The starting design is an 88-residue minibinder of three helices, with the first and third lying against the target, a HicB family antitoxin of a type II toxin-antitoxin system from Pseudomonadota. All the complexes here are computer predictions, and each substitution is judged by its computed interface, without any measurement.

The target sequence is: MFDYPVTLTPDDGSVLVTFADVPEAITFGINEEDALSKAVDALETGLSFYVDAGKPLPLASQAATGQKTVRPSALELPRLNAYQALTEQGVK

The starting binder sequence is: SDILDRQIEIFEEMVEQLEESEGYDADELAILVVLLKEAAEQKNKIEEILENEDRSEEEERELKEARNRLKELLVEIHELMREVRENN

Predicted starting complex, target first:
Amino acid sequence: MFDYPVTLTPDDGSVLVTFADVPEAITFGINEEDALSKAVDALETGLSFYVDAGKPLPLASQAATGQKTVRPSALELPRLNAYQALTEQGVK
Amino acid sequence: SDILDRQIEIFEEMVEQLEESEGYDADELAILVVLLKEAAEQKNKIEEILENEDRSEEEERELKEARNRLKELLVEIHELMREVRENN
């Protein structure tokens, strides 16, 4: 499943977005709402690094109570699902 | 030297892979390369400023400005990479 826990951290007038499971997915927003919107782009870009490199996608951790999650867009989900199934079977 | 450094390296690898692939818009890829060069310049400026333990108020202001510019660049790169992949 692609619901990745997200951490939003105030950073000097902006909001830093990080994903513990996808260290490559880093971005910033001007506030929480903007940060969550930007988080989708960051997550997709971070996951695409693994796909482009032929690496297994990071597994999504369980979100802590009250922790938000972010998932890839509906356009990207089918590709990511197919890729993950192939890598779980040991086939690229 | 931290999370931001790792992100720049990843973006550089991603852009190199896109440049080797066919079908991506060459103009958009050129913009990505320019943005990455600017991001690397901001990172280097930040590192140089941080080497000075006795930073002046002007140096602290320059550090904050470089960090803010780097944040803006990383956001722009994420957005453009998504557009490049969606248009293909």

Along the binder's first helix, I3 and Q7 rest on the target's loop residue I26, L4 meets its strand residue F28, and I10, E13 and M14 gather around its helical F49. The binder's third helix is more polar. Its K64, R67 and K71 pair with the target's D11 and D12, its H78 sits against the target's A42 and T45, and its R82 and R85 form salt bridges with the target's D41, E44 and D52. Each variant is built on the best design so far, called the incumbent, and compared with it. Substitutions always refer to binder positions.

What does A26E do in the binder's second helix, where the alanine makes no lasting contact with the target?

Predicted binding is about the same, and the starting design remains the incumbent. The glutamate finds no partner either, so the added charge probably lies too far from the interface to matter.

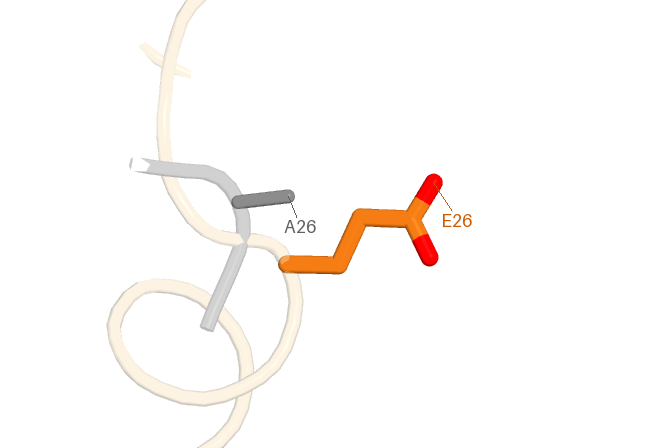
A26E is shown with no target residue near enough to draw, in the close-up colours of gray for the old side chain, orange for the new and blue for any target residues. Here and below, any dashes link polar atoms that lie close in one sampled model; a bond that most other predictions lack is treated as absent in the text.

How do F11D and E13A fare together? Both are in the binder's first helix, where F11 grazes the target's T45 and E13 leans on its F49.

Predicted binding is weaker, and the pair is dropped. The variant cannot be placed on the target with confidence, so its contacts are unknown. Exchanging an aromatic ring for a short, charged side chain may unsettle the helix or its packing, but the two substitutions cannot be judged separately here.

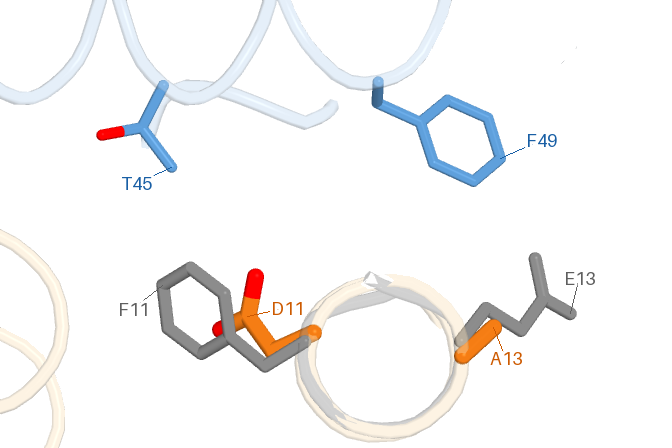
F11D and E13A are shown near the target's T45 and F49, with the variant overlaid on the earlier design's pose.

What about Q17H with E79W? The binder's Q17 touches the target's D52, while its E79 sits close to the like charge of the target's D41.

This variant also has weaker predicted binding and is set aside. No reliable arrangement of the complex emerges. Removing a repulsion could help in principle, but both new side chains carry rigid rings that may be hard to accommodate, and either could be responsible.

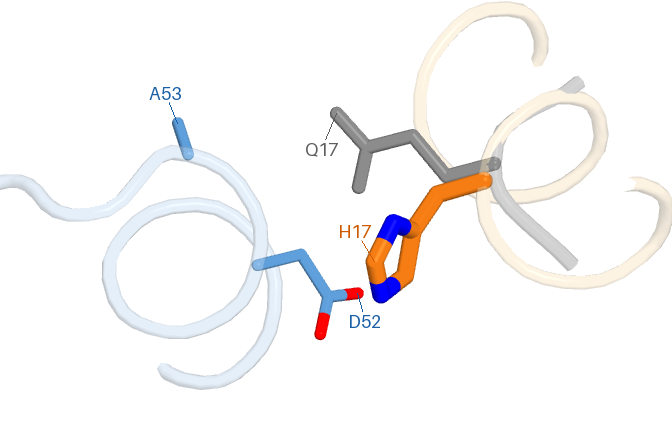
Q17H is shown beside the target's D52 and A53, with the variant overlaid on the earlier design's pose.

What happens when I10V is combined with K64E? The binder's I10 lies against the target's E24 and F49, and its K64 forms a salt bridge with the target's D12.

Predicted binding weakens, so the starting design stays. Again the binder's position is too uncertain to read contacts from it. Valine offers less nonpolar surface, and glutamate brings negative charge toward an acidic patch of the target. Both are plausible costs, and neither is tested alone.

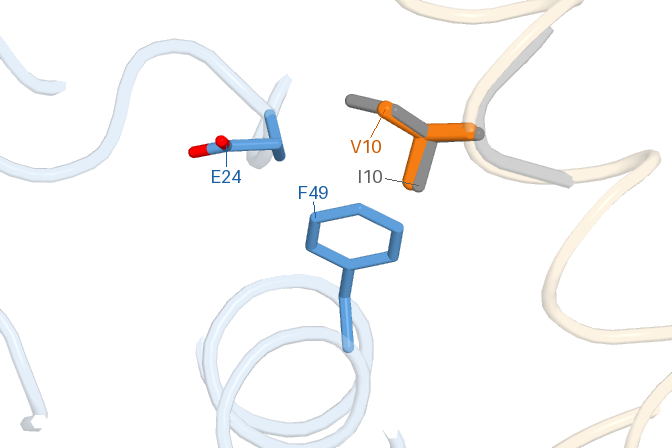
I10V is shown with the target's E24 and F49, with the variant overlaid on the earlier design's pose.

Does D54N make a difference, in a binder loop where the aspartate has no regular partner on the target?

Predicted binding hardly moves, and the substitution is not kept. The asparagine also stays clear of the target. Elsewhere the binder's M81 comes to touch the target's T45, with no evident benefit.

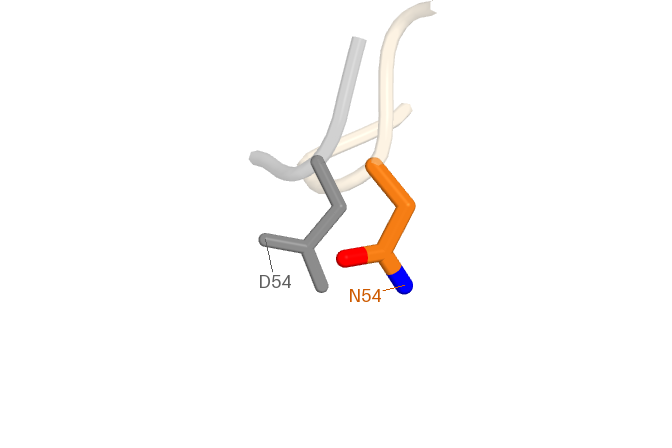
D54N is shown with the old binder overlaid on the new pose and no target residue near enough to draw.

What comes of H78R in the third helix? The histidine rests against the target's A42 and T45 and hydrogen-bonds to both T45 and the backbone of the target's I26.

Predicted binding is stronger, and this variant becomes the incumbent. The arginine keeps the contact with A42 and T45, extends it to the target's D41, and hydrogen-bonds to the target's T27 in place of the earlier partners. A flexible side chain with a nonpolar stem may fit this spot between the target's helix and strand better than the histidine ring does.

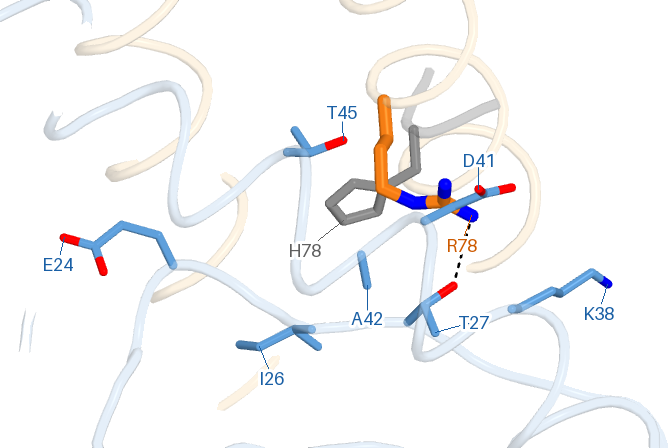
H78R is shown among the target's I26, T27, D41, A42 and T45.

With R78 in place, how does L74F fare? The leucine, also in the third helix, has no consistent contact with the target.

Predicted binding is weaker, and the incumbent keeps its leucine. The phenylalanine does reach the target's F28, and new contacts appear elsewhere, including binder I10 with target P23 and binder L18 with target F49. However, the binder's I3 leaves the target's I26, its K64 leaves the target's D12, and its R82 loses the salt bridge to the target's E44. In this sequence, making room for the ring may shift the binder at a net cost.

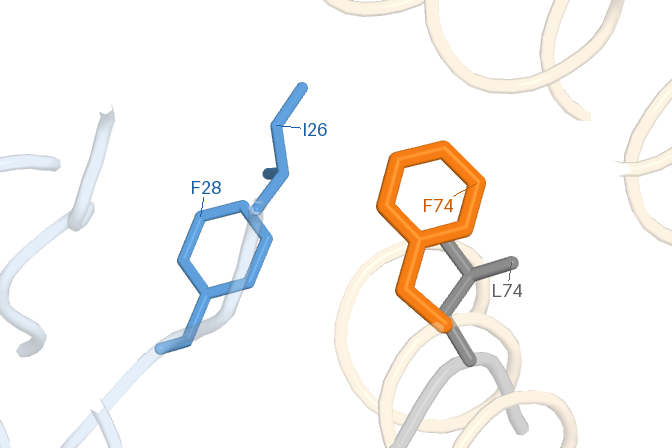
L74F is shown next to the target's I26 and F28.

And R78L, which replaces the arginine that hydrogen-bonds to the target's T27 and lies along its D41, A42 and T45?

Predicted binding is much the same, so the arginine stays. Leucine holds on to A42 and T45 without the hydrogen bond or the D41 contact. Other contacts shuffle, with binder V75 meeting target F28, for example, and binder I3 leaving target I26. This suggests that a good fit against A42 and T45 matters more at position 78 than positive charge.

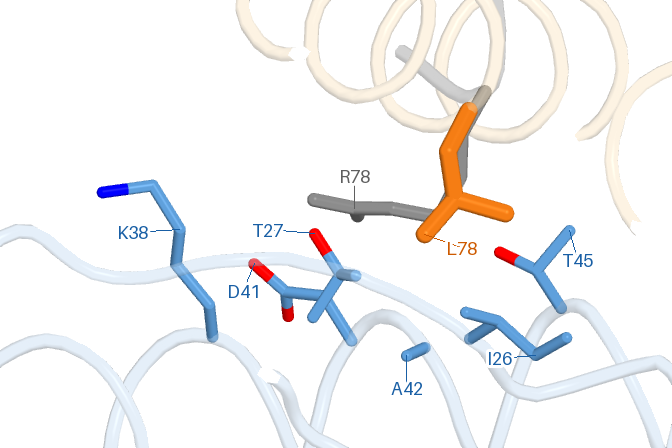
R78L is shown among the target's T27, D41, A42 and T45.

What is the effect of R82K, where the arginine forms salt bridges with the target's D41 and E44?

There is no real change in predicted binding, and R82 is retained. Lysine pairs with the same acidic residues and also lies against D41. Either long, positively charged side chain appears to suit this part of the target's helix.

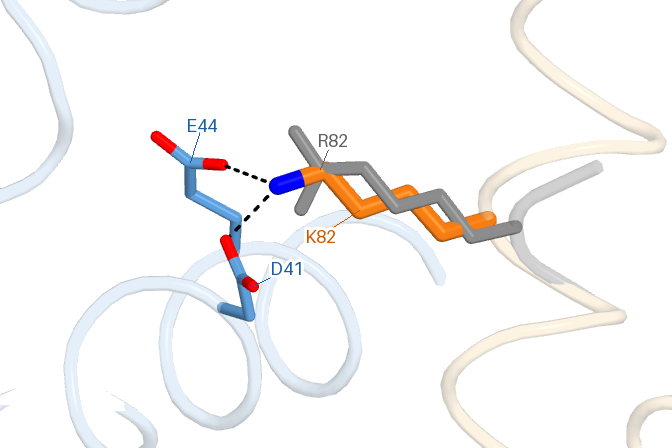
R82K is shown facing the target's D41 and E44.

How does the binder respond to E13A together with V75D? In the incumbent, E13 only brushes the target's F49, and V75 only brushes its T27.

Predicted binding is much stronger, and both substitutions pass into the new incumbent. The aspartate forms a salt bridge with the target's K38, while the alanine remains in slight contact with F49. The binder's Q17 now settles against the target's D52 and A53, though its K64 loses touch with the target's D12.

The new charge pair is an appealing explanation, since K38 is a basic residue on a largely acidic face. Removing the binder's glutamate could also ease its approach to that face, so the credit cannot be divided. E13A was part of the weaker variant with F11D too, which makes F11D the likelier problem there, although the surrounding sequence differs.

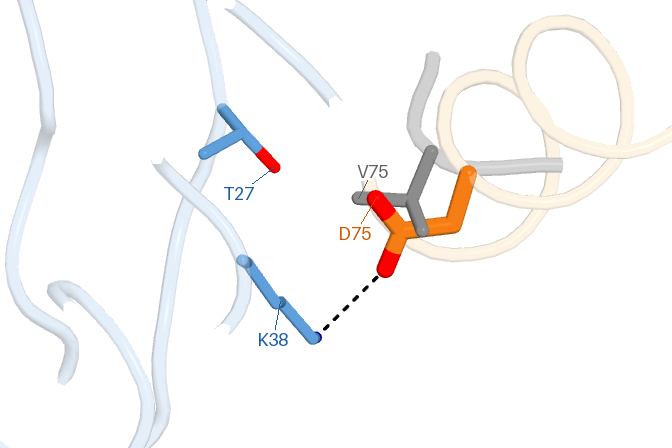
V75D is shown with the target's T27 and K38.

What does L74F do in this incumbent, with A13 and D75 present and the leucine still out of regular contact with the target?

This time predicted binding is stronger, and F74 is carried forward. The ring again meets the target's F28, but the earlier losses do not recur, and the binder's R78 gains a hydrogen bond to the backbone of the target's I26. One possibility is that the neighbouring salt bridge from binder D75 to target K38 steadies a pose that has room for the two rings to meet. Whatever the cause, the same substitution can have opposite effects in closely related sequences.

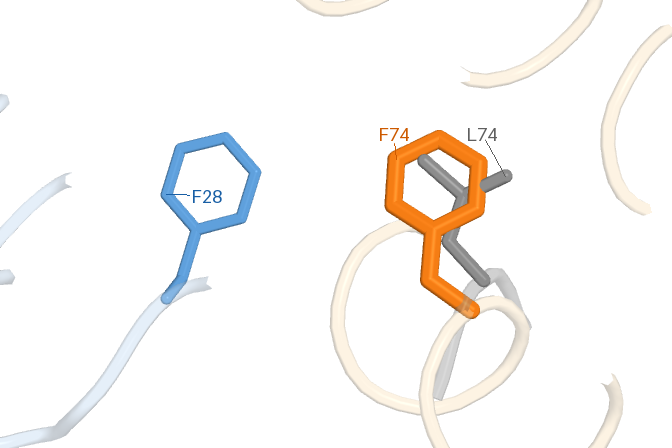
L74F is shown alongside the target's F28.

What follows from R6I, in the first helix, where the arginine lies against the target's I26?

Predicted binding stays level, and the incumbent is unchanged. The shorter isoleucine only skims I26, so its more hydrophobic character probably has little surface to act on.

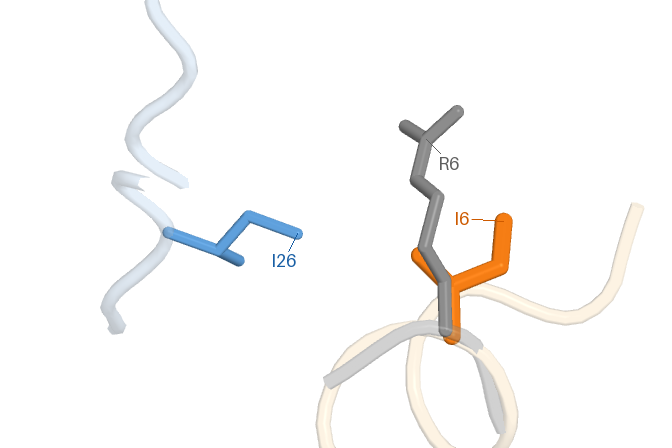
R6I is shown beside the target's I26.

How does L4F compare, given that the leucine rests on the target's F28?

The two are about equal in predicted binding, and L4 stays. Phenylalanine touches the same target residue. Leucine seems to supply enough nonpolar contact from this side, leaving little for a ring to add.

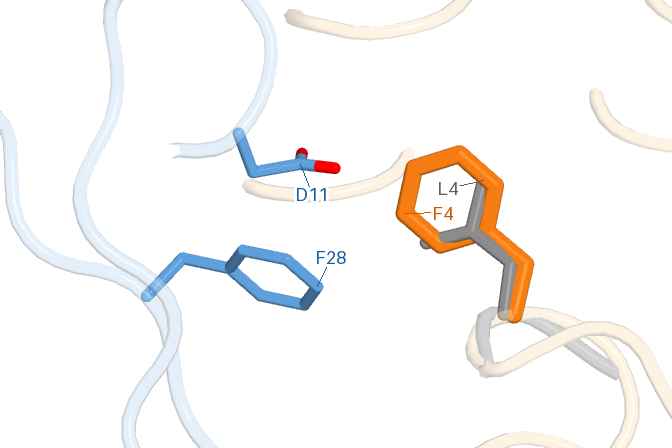
L4F is shown near the target's D11 and F28.

Does E51A matter, at a second-helix glutamate that does not engage the target?

It leaves predicted binding essentially unchanged and is not adopted. The alanine is likewise out of contact, and losing a charge away from the interface appears to count for little.

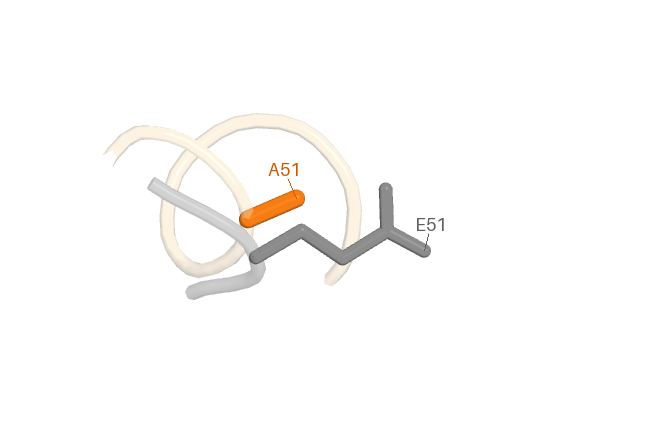
E51A is shown with no target residue close enough to include.

What about E83L, at a third-helix glutamate with no settled target contact?

Predicted binding is similar, so E83 remains. Leucine gains no contact of its own. The neighbouring binder residue R82 loses its salt bridge to the target's E44, which suggests that this particular pairing can be spared.

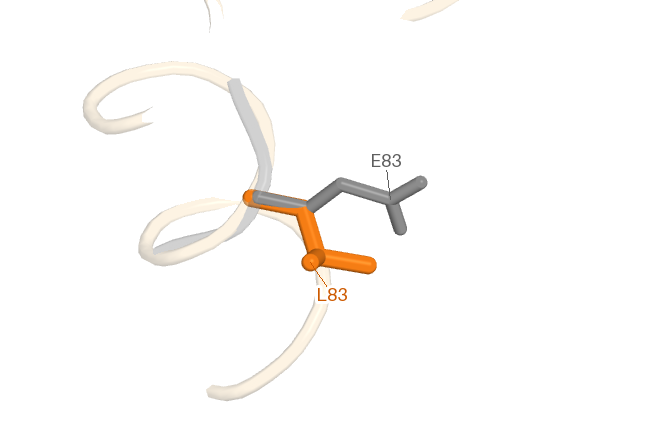
E83L is shown without target residues, none being near enough.

What does A40V bring to the second helix, where the alanine sits apart from the target?

It makes no appreciable difference to predicted binding and is left out. Valine does not reach the target either, and the binder seems to absorb the extra bulk.

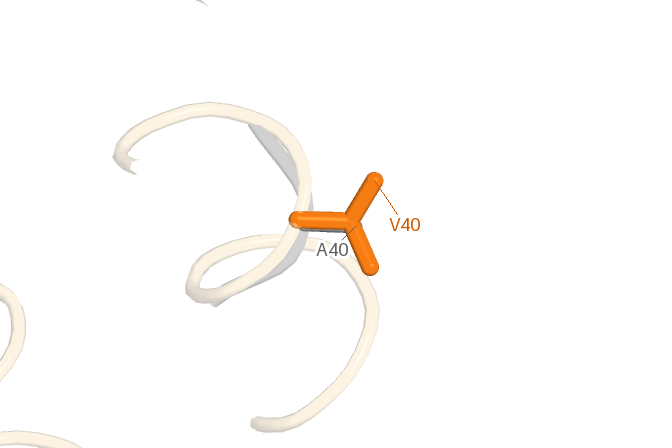
A40V is shown with no target residue within drawing range.

How do R6I and E51A behave in combination, replacing an arginine that touches the target's I26 and a glutamate that stays away from the target?

Predicted binding again matches the incumbent's, and neither is kept. As in the separate variants, the isoleucine makes only glancing contact with I26 and the alanine makes none. Combining them reveals no hidden benefit.

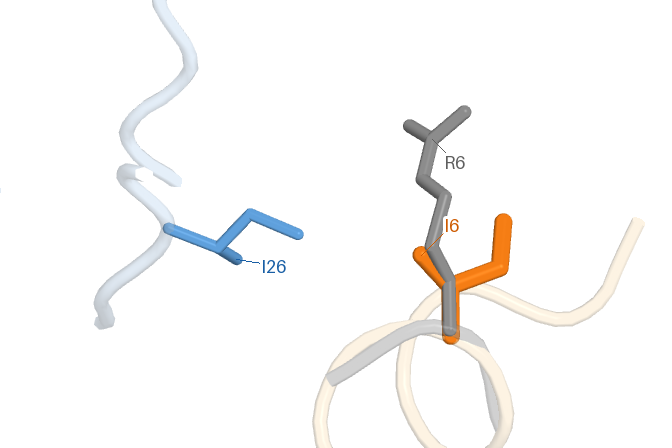
R6I, from the paired variant, is shown next to the target's I26.

Is there any effect from N87S, near the binder's C-terminus, where the asparagine has no stable contact with the target?

Predicted binding holds steady, and the asparagine stays. Serine makes no contact either, so this exchange of small polar side chains probably falls outside the binding surface.

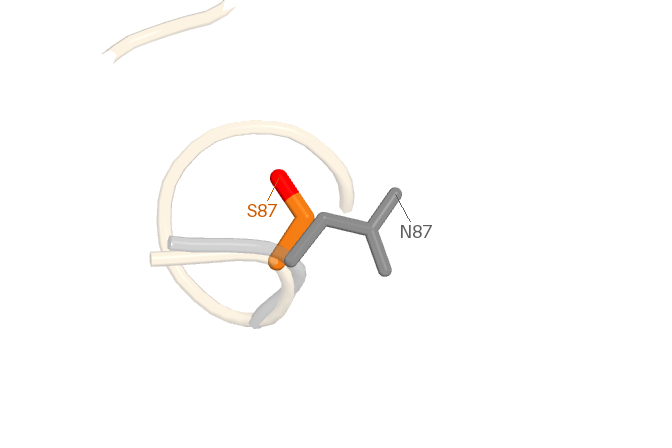
N87S is shown with no target residue near enough to appear.

What happens with I3K, near the N-terminus, where the isoleucine nestles against the target's L16 and I26?

Predicted binding is much weaker, and the variant is rejected. Lysine still touches L16 but loses I26. Contacts also disappear farther along the interface, between binder M14 and target T45, binder Q17 and target D52, and binder R78 and target D41. A flexible, charged side chain is probably a poor match for this hydrophobic patch, and loosening one end of the helix may disturb how the whole binder sits.

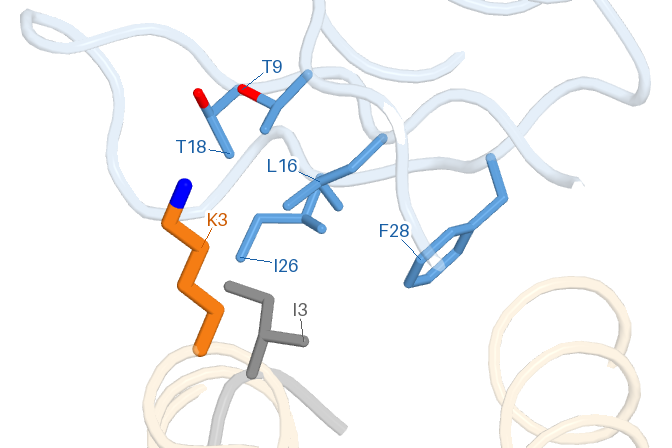
I3K is shown among the target's T9, L16, T18, I26 and F28.

The best design overall carries E13A, L74F, V75D and H78R. Its predicted binding is much stronger than the starting design's, and its interface is modelled with confidence.

Its sequence is: SDILDRQIEIFEAMVEQLEESEGYDADELAILVVLLKEAAEQKNKIEEILENEDRSEEEERELKEARNRLKELFDEIRELMREVRENN

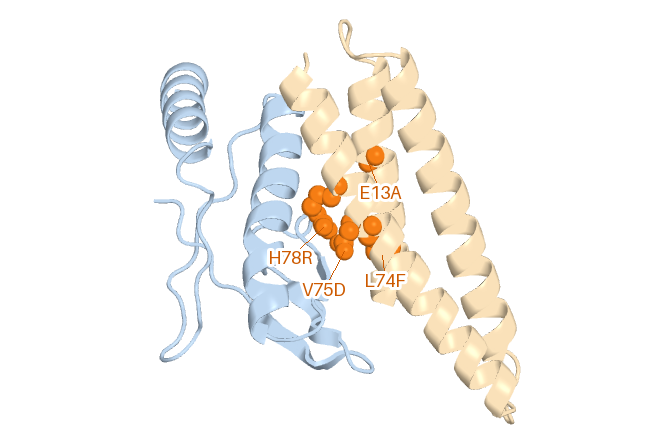
The whole final complex is shown with the target in pale blue, the binder in pale orange and the side chains that differ from the start as orange spheres.

For this target, the predictions favor a binder that covers the exposed hydrophobic residues and matches the charges around them. Binder position 3 wants a nonpolar side chain such as isoleucine against the target's L16 and I26. The target's F28 takes leucine or phenylalanine from position 4 and phenylalanine from position 74, although the latter helps only once A13 and D75 are present. The binder's M14 and Q17 cover the target's F49 and its neighbours. At position 78, arginine or leucine suits the target's A42 and T45, with arginine predicted to bind more strongly than histidine.

Around these contacts, the favored design sets aspartate at position 75 against the target's K38, a feature that arrives together with alanine at position 13. Its basic residues at 67, 71, 82 and 85 face the target's D11, D12, D41, E44 and D52, and lysine serves as well as arginine at 82. The clearest thing to avoid is lysine at position 3. The predictions also disfavor F11D with E13A, Q17H with E79W, and I10V with K64E, each judged only as a pair, while the substitutions tried at positions that stay clear of the target offer no predicted gain.